Nanobody variants against a UPF0033 domain-containing protein

The target, a UPF0033 domain-containing protein from Betaproteobacteria: MSEPHSDETLDVIGLNCPMPILRAKKALAAMEAGKILKVLATDKNAPDDFAAFCRQTGHQLLQVHNGEDGVMQMWVKHR

The starting nanobody: QVQLVESGGGLVQPGGSLRLSCVASGFTSNFVLDNWFRQAPGKEREFVAGVYRKRGAAYYADSVKGRFTVSRDDAKNTVYLQMNSLKPEDTGVYYCKRERNYGGGNLWGQGTQVTVSS

This is the structural model for those sequences.
């Protein structure tokens, strides 16, 4: 019900693998530990890609919300 | 400097309608998503509706689907929330939120009160 807090929003709507991950990696590298990036994506692979990315990097995938018309929202907390 | 100002709140009977407006003053380039949130006394702020800049697509909390409509008028830099078939549980302070792309941060309005009471 409640939307998680976020510090920054990354728009990767319309971008396909590998671009959402590459853009998120760049954004997260510029953020402090504990800050939360909200990612807006339409690539259907994005939730799985971000889950794997977070496992590999130590970032935390807090929530995934699948919206109408195929826009997904993901909240990633920087380690 | 950018500010969001909500208006249109008020007291209405159950089953009634209200239209909220959120006007963004100043330059608001590079935004990606406009939202409405609401907060009832003693409760956490909850998502109500959002509209993406790209595609113009809207999405809604389950509790308001079919009753509320979010829209934007880019020429007036204004986001609207049309609220129909209002219920007492819709009572709260309604806030607009503008999300800007990476590096811009989020903007919040100060809120407008909506009271639905028989």
């Amino acid at each position: 019900m409640s939307e998680p807090h976020s510090d920054e929003t990354l728009d990767v709507i319309g971008l396909n693998c590998p671009m959402p991950i590459l853009r998120a990696k760049k954004a997260l590298a510029a953020m402090e530990a504990g800050k939360i990036l909200k990612v807006l994506a339409t690539d259907k692979n994005a939730p799985d890609d971000f889950a794997a990315f977070c496992r590999q990097t130590g970032h935390q995938l807090l929530q995934v919300h699948n919206g109408e018309d195929g826009v997904m929202q993901m909240w990633v907390k920087h380690r | 400097q950018v500010q969001l100002v909500e208006s249109g709140g008020g007291l209405v009977q159950p089953g009634g309608s209200l239209r909220l407006s959120c006007v963004a003053s100043g330059f608001t380039s590079n935004f990606v998503l406009d939202n409405w949130f609401r907060q009832a006394p003693g409760k956490e702020r909850e998502f109500v509706a959002g509209v993406y800049r790209k595609r113009g697509a809207a999405y809604y909390a389950d509790s308001v689907k079919g009753r509320f409509t979010v829209s934007r008028d880019d020429a007036k830099n204004t986001v609207y929330l049309q609220m129909n078939s209002l219920k007492p549980e819709d009572t709260g302070v309604y806030y607009c939120k503008r999300e800007r792309n990476y590096g811009g941060g989020n903007l919040w309005g100060q809120g407008t009160q909506v009271t639905v009471s028989s």

The site centres on the target's strand residues E8 to D11, L37, K38, L40, V71 and Q73, bordered by loop residues such as E3, S6, I13 and D69 and by a helix carrying A27. The nanobody meets it with all three CDRs and some framework. Residues are numbered sequentially along each chain, not by an antibody scheme.

All structures and binding outcomes here are computed, with no affinity measurement behind them. Every swap is in the nanobody, and each variant is compared with the parent, the best design up to that point.

Variant 1. What does Y102F do in CDR3? Prediction: It is predicted to improve binding, and becomes the parent. Tyrosine rests against the target's A27, while phenylalanine reaches target residues E8, A27, A30, M31 and L37. Both make a backbone-to-backbone hydrogen bond with the target's T9. Losing the hydroxyl probably lets the ring settle into this largely nonpolar patch.

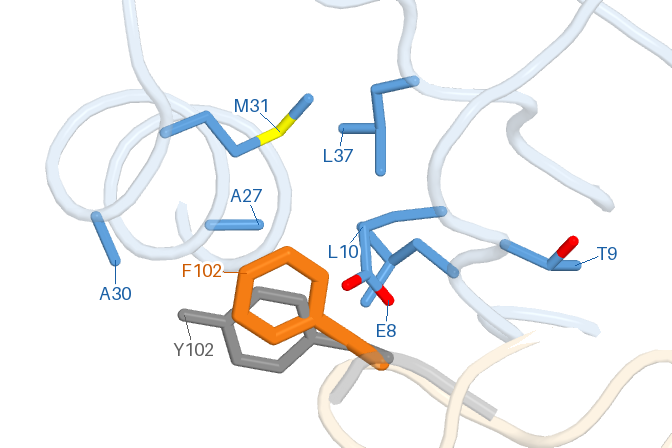
Y102F near target E8, T9, A27, A30, M31 and L37, with the old side chain gray, the new one orange and target residues blue. Each close-up shows one of several predicted models, with close polar atoms joined by dashes; only those that persist from model to model count as bonds in the text.

Variant 2. What follows from F102V in CDR3? Prediction: The modelled interaction is about as strong as before, and the parent stays. Valine keeps the backbone bond to the target's T9 and trades the ring's broad contacts for packing on the target's L10. Nonpolar character seems to matter more here than size or aromaticity.

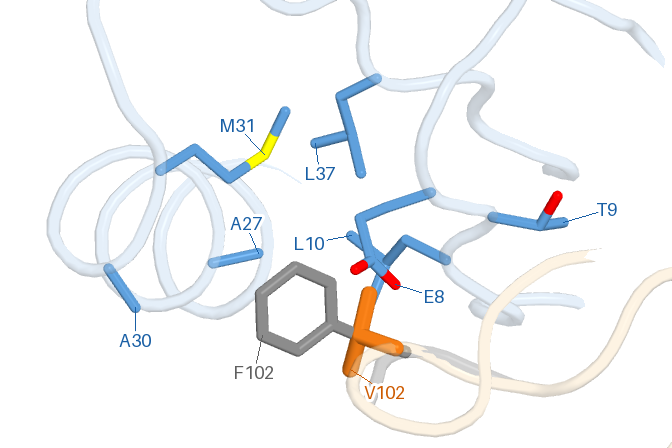
F102V near target T9, L10, A27, A30, M31 and L37.

Variant 3. How do N35Q in CDR1 and Y52F in CDR2 affect binding? Prediction: The modelled interaction gets stronger, and both swaps are carried forward. N35 has no lasting target contact, but the longer glutamine hydrogen-bonds to the target's E3. At position 52, the ring stays on the target's L40 and V71, and a hydrogen bond to its Q73 gives way to packing. Since the swaps arrive together, neither can be given the credit alone.

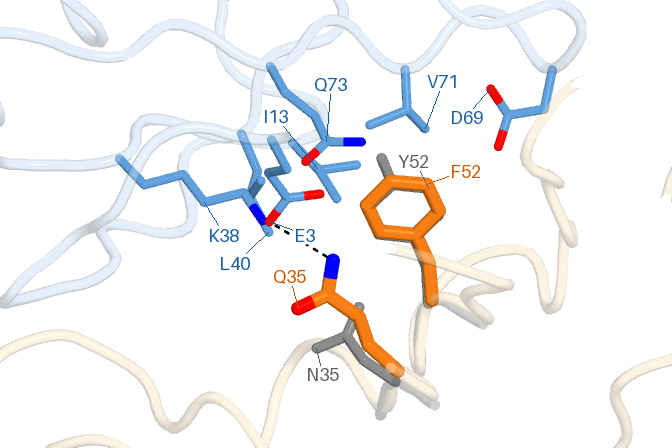
N35Q and Y52F near target E3, L40, V71 and Q73.

Variant 4. What happens with F52Y and R55G, both in CDR2? Prediction: Computed binding is essentially unchanged, so the parent stays. Tyrosine restores the hydrogen bond to the target's Q73 and packs against its I13, L40 and V71. R55 only grazes the target's I13 and T42, and glycine makes no stable contact. Unless the effects cancel, either ring serves at 52 and the arginine adds little.

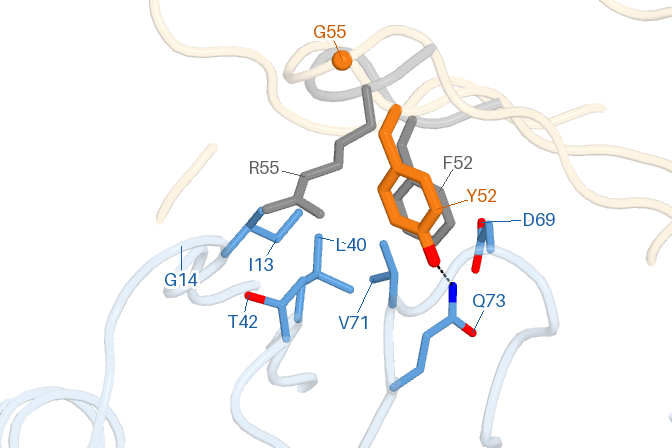
F52Y and R55G near target I13, L40, T42, V71 and Q73.

Variant 5. What does R100T do in CDR3? Prediction: It is predicted to impair binding and is dropped. Both side chains merely brush the target's T9, so direct contacts do not explain the result. The nanobody's N106 does lose its hydrogen bond to the backbone of the target's S6, which suggests that arginine helps shape the loop.

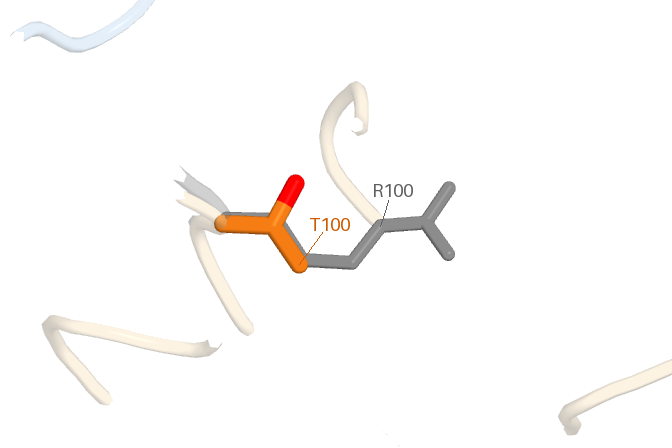
R100T, with no target residue close enough to be drawn.

Variant 6. How does N101L in CDR3 fare? Prediction: The modelled interaction gets much weaker, and the swap is discarded. N101 hydrogen-bonds to the backbone of the target's D11. Leucine is similar in size, but its side chain cannot make that bond, and the variant has no reliable bound arrangement. The amide probably helps anchor CDR3 to the target strand.

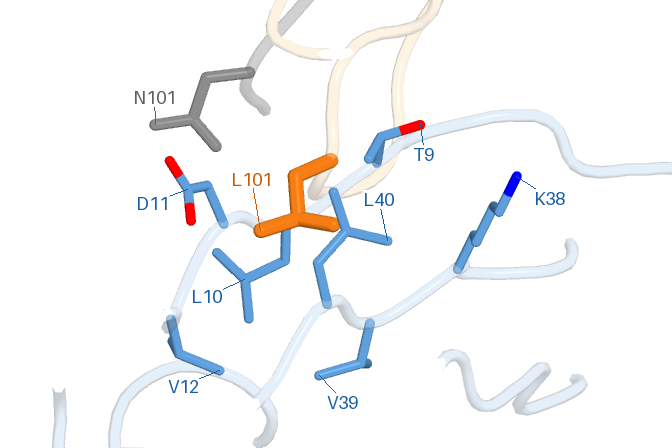
N101L laid onto the parent's pose, near target T9, L10, D11 and V12.

Variant 7. What follows from R55G in CDR2 with F102Y in CDR3? Prediction: The pair is predicted to impair binding severely and is not kept. Glycine again gives up arginine's faint contacts. Tyrosine retains the backbone bond to the target's T9 and packing on E8 and A27, but loses the target's A30, M31 and L37. The nanobody's F52 also stops packing on target Q73. The hydroxyl is the likelier cause, since variant 1 tests it alone and variant 4 tolerates R55G, though both swaps may contribute.

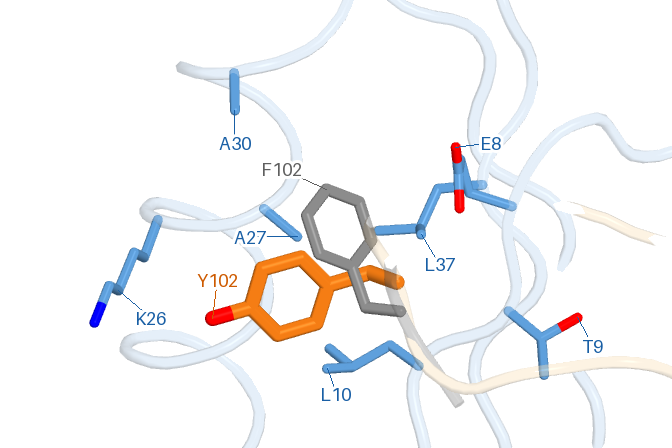
F102Y near target E8, T9, A27, A30 and L37.

Variant 8. What happens with Q35H in CDR1 and Y59R in CDR2? Prediction: Modelled binding gets far weaker, and the parent stays. In the parent, Q35 hydrogen-bonds to the target's E3, and Y59 bonds to and packs on its Q73. The variant docks differently: histidine bonds to the target's D11 and packs on D11 and I13, while arginine forms a salt bridge with that same D11 and bonds to the I13 backbone. These new contacts apparently do not make up for the original arrangement, and the swaps cannot be judged separately.

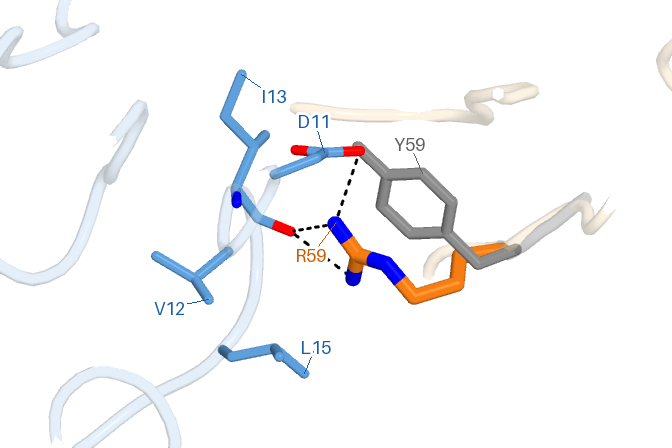
Y59R near target D11, V12, I13 and L15, with the parent laid onto the variant's pose.

Variant 9. What does V32T do in CDR1? Prediction: The modelled interaction gets weaker, so valine stays. V32 lies against the target's T9, D11 and L40, whereas threonine keeps only D11. The two have nearly the same shape, so the likely cost is putting a hydroxyl where a methyl group suits the nonpolar L40.

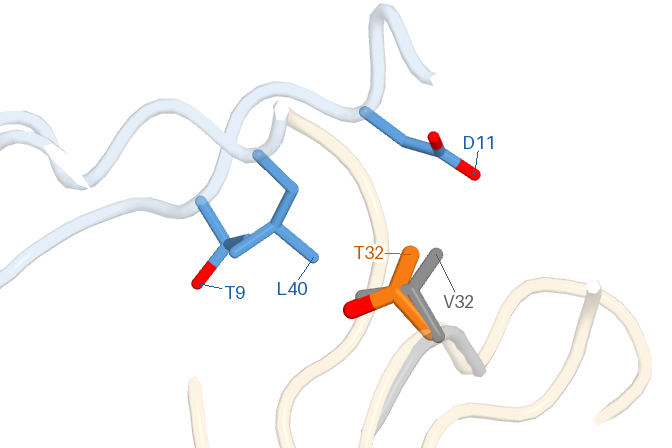
V32T near target T9, D11 and L40.

Variant 10. How does F52G in CDR2 fare? Prediction: It is predicted to impair binding greatly and is dropped. Phenylalanine covers the target's L40, V71 and Q73, and with glycine the complex can no longer be modelled with confidence. Removing the ring presumably leaves this patch uncovered and may also loosen CDR2.

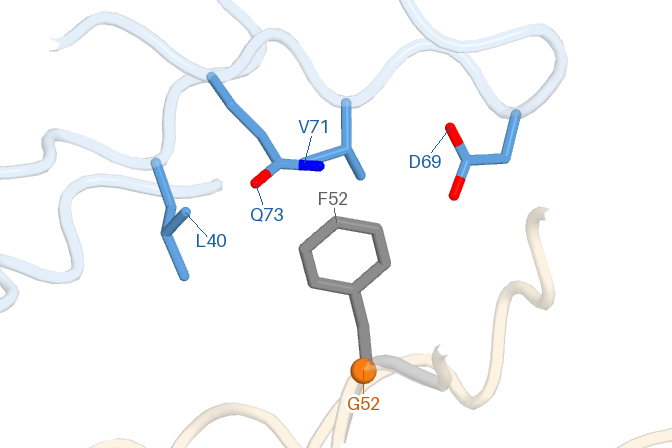
F52G laid onto the parent's pose, near target L40, D69, V71 and Q73.

Variant 11. What follows from V32S in CDR1? Prediction: Computed binding weakens sharply, and the parent stays. Valine's packing on the target's T9, D11 and L40 gives way to an uncertain placement of the whole nanobody. Serine is polar like threonine but has one methyl fewer, so the trend suggests that this position needs nonpolar bulk.

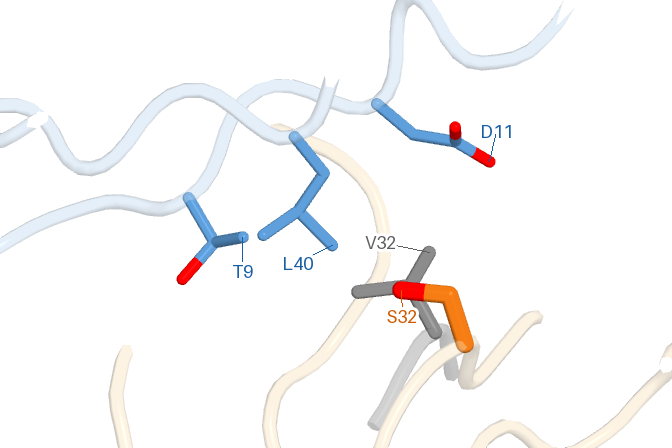
V32S laid onto the parent's pose, near target T9, D11 and L40.

Variant 12. How do Y59D in CDR2 and N101F in CDR3 affect binding? Prediction: The modelled interaction gets much weaker, and neither swap is kept. The pair removes the tyrosine that engages the target's Q73 and the amide that bonds to its D11 backbone, and no dependable binding mode emerges. Given variant 6, losing the amide could be enough, so the aspartate's own effect is unknown.

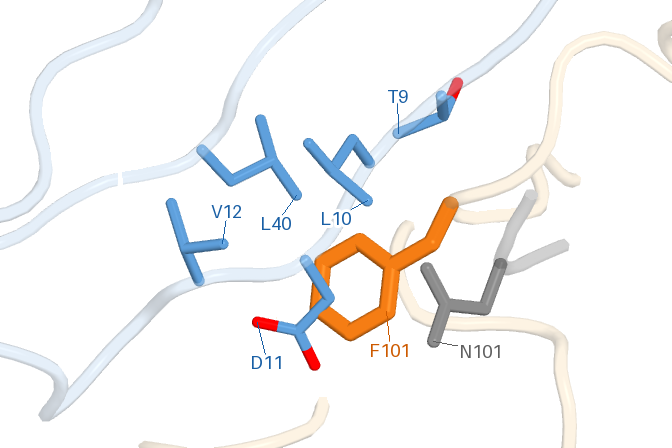
N101F laid onto the parent's pose, near target T9, L10, D11 and L40.

Variant 13. What does G103P do in CDR3? Prediction: It is predicted to improve binding, and becomes the parent. Glycine's backbone hydrogen-bonds to the target's E8, which proline only skims. The backbone of the nanobody's G105 now bonds to E8 instead, and its N101 gains packing on target D11. Its Y59 stops packing on target Q73, and its F102 leaves target L37. With contacts both gained and lost, the benefit may come from proline stiffening the loop in a suitable shape.

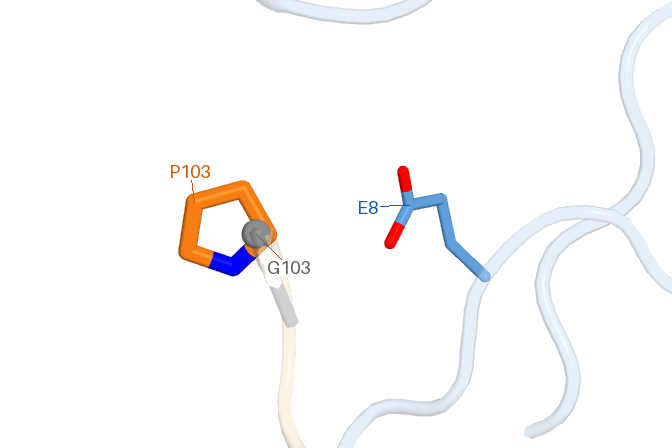
G103P beside target E8.

Variant 14. What happens with R100I and G105A, both in CDR3? Prediction: Together they are predicted to impair binding, and the parent stays. Isoleucine, like arginine, hardly meets the target's T9, while alanine loses glycine's backbone bond to the target's E8. The nanobody's N106 switches its hydrogen bond from target S6 to T9, its V32 comes off target T9, and its F102 comes off target M31. The loop seems to shift, and either swap could be responsible.

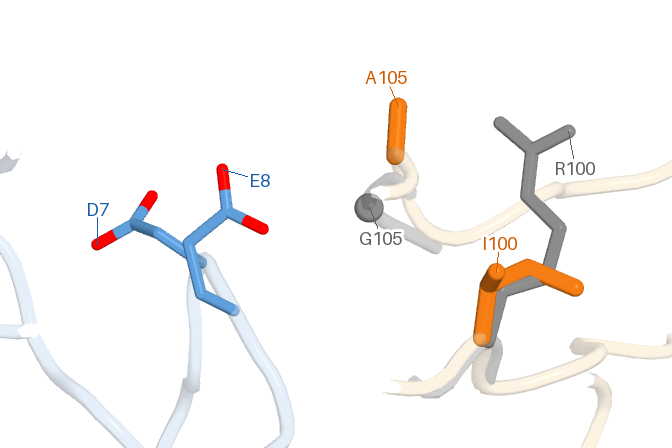
R100I and G105A, with target D7 and E8.

Variant 15. What follows from Q35K in CDR1 with E99T in CDR3? Prediction: The modelled interaction gets far weaker, and both are discarded. Lysine replaces glutamine's hydrogen bond to the target's E3 with a salt bridge, but sits near the target's positively charged K38. E99, though close to the like-charged target E3, forms a salt bridge with K38 and a hydrogen bond with target T9. Threonine keeps only packing on T9, and the nanobody's V32 loses target T9 and L40. A few new contacts appear elsewhere, but removing K38's partner while adding a positive charge nearby plausibly outweighs them.

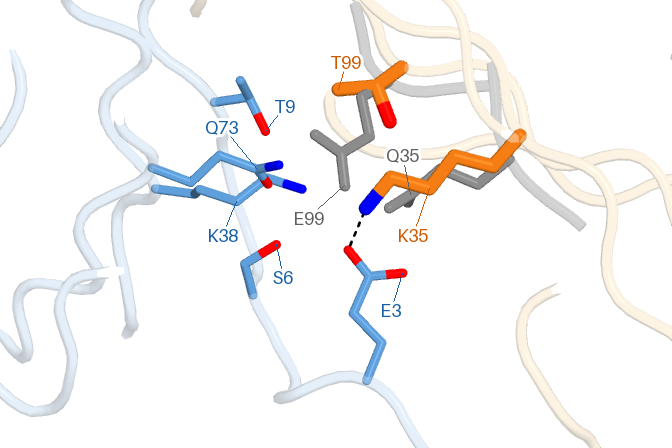
Q35K and E99T near target E3, T9 and K38.

Variant 16. How does G104Y in CDR3 fare? Prediction: Modelled binding gets weaker, so glycine stays. G104 lightly touches the target's E8, and tyrosine finds no lasting contact. The nanobody's G105 loses its bond to target E8, its N106 switches from target S6 to T9, and its V32 comes off target T9, although its K97 gains a bond to target S6. The turn probably depends on glycine's small size or backbone freedom.

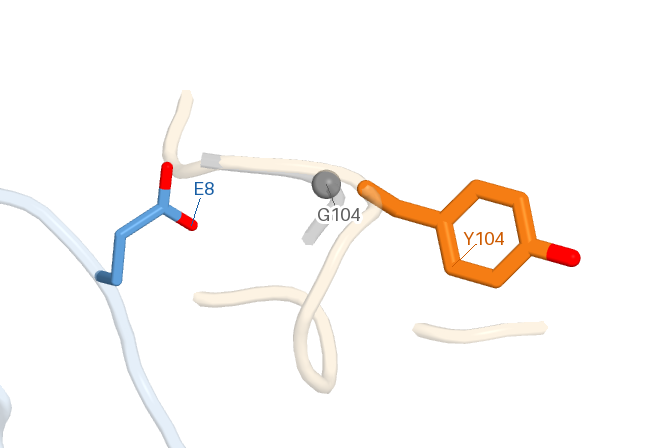
G104Y beside target E8.

The best design overall is variant 13, which carries N35Q, Y52F, Y102F and G103P. It is predicted to bind far better than the starting nanobody, and its interface is modelled with confidence.

Its sequence: QVQLVESGGGLVQPGGSLRLSCVASGFTSNFVLDQWFRQAPGKEREFVAGVFRKRGAAYYADSVKGRFTVSRDDAKNTVYLQMNSLKPEDTGVYYCKRERNFPGGNLWGQGTQVTVSS

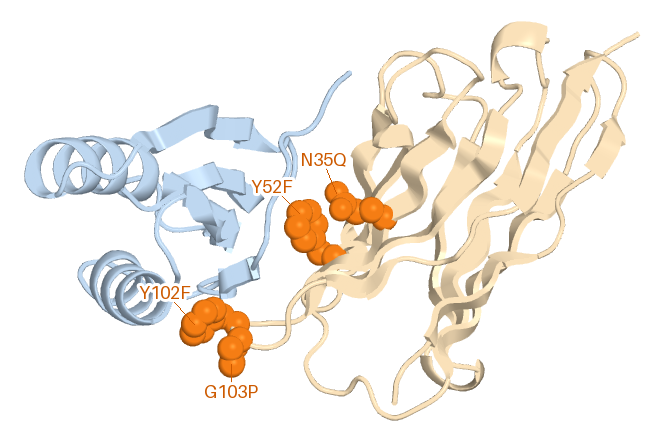
The whole final complex, with the target pale blue, the nanobody pale orange and the side chains that differ from the start as orange spheres.

The predictions favor a binder that follows the target's E8 to D11 strand with hydrogen bonds and covers the nonpolar patches beside it. On the nanobody, that means valine at 32 and an aromatic ring at 52 over the target's L40, asparagine at 101 for the target's D11 backbone, and phenylalanine or valine at 102, whose backbone pairs with the target's T9. In CDR3 they also favor arginine at 100 and proline at 103 followed by two glycines.

The best design also pairs nanobody Q35 with target E3, Y59 with target Q73, E99 with target K38 and K54 with target D11, though none of these is tested alone. The predictions argue against small polar residues at 32, glycine at 52, nonpolar residues at 101, tyrosine at 102 and bulk at 104, and, less certainly, against making the surface that faces the target's K38 more positive.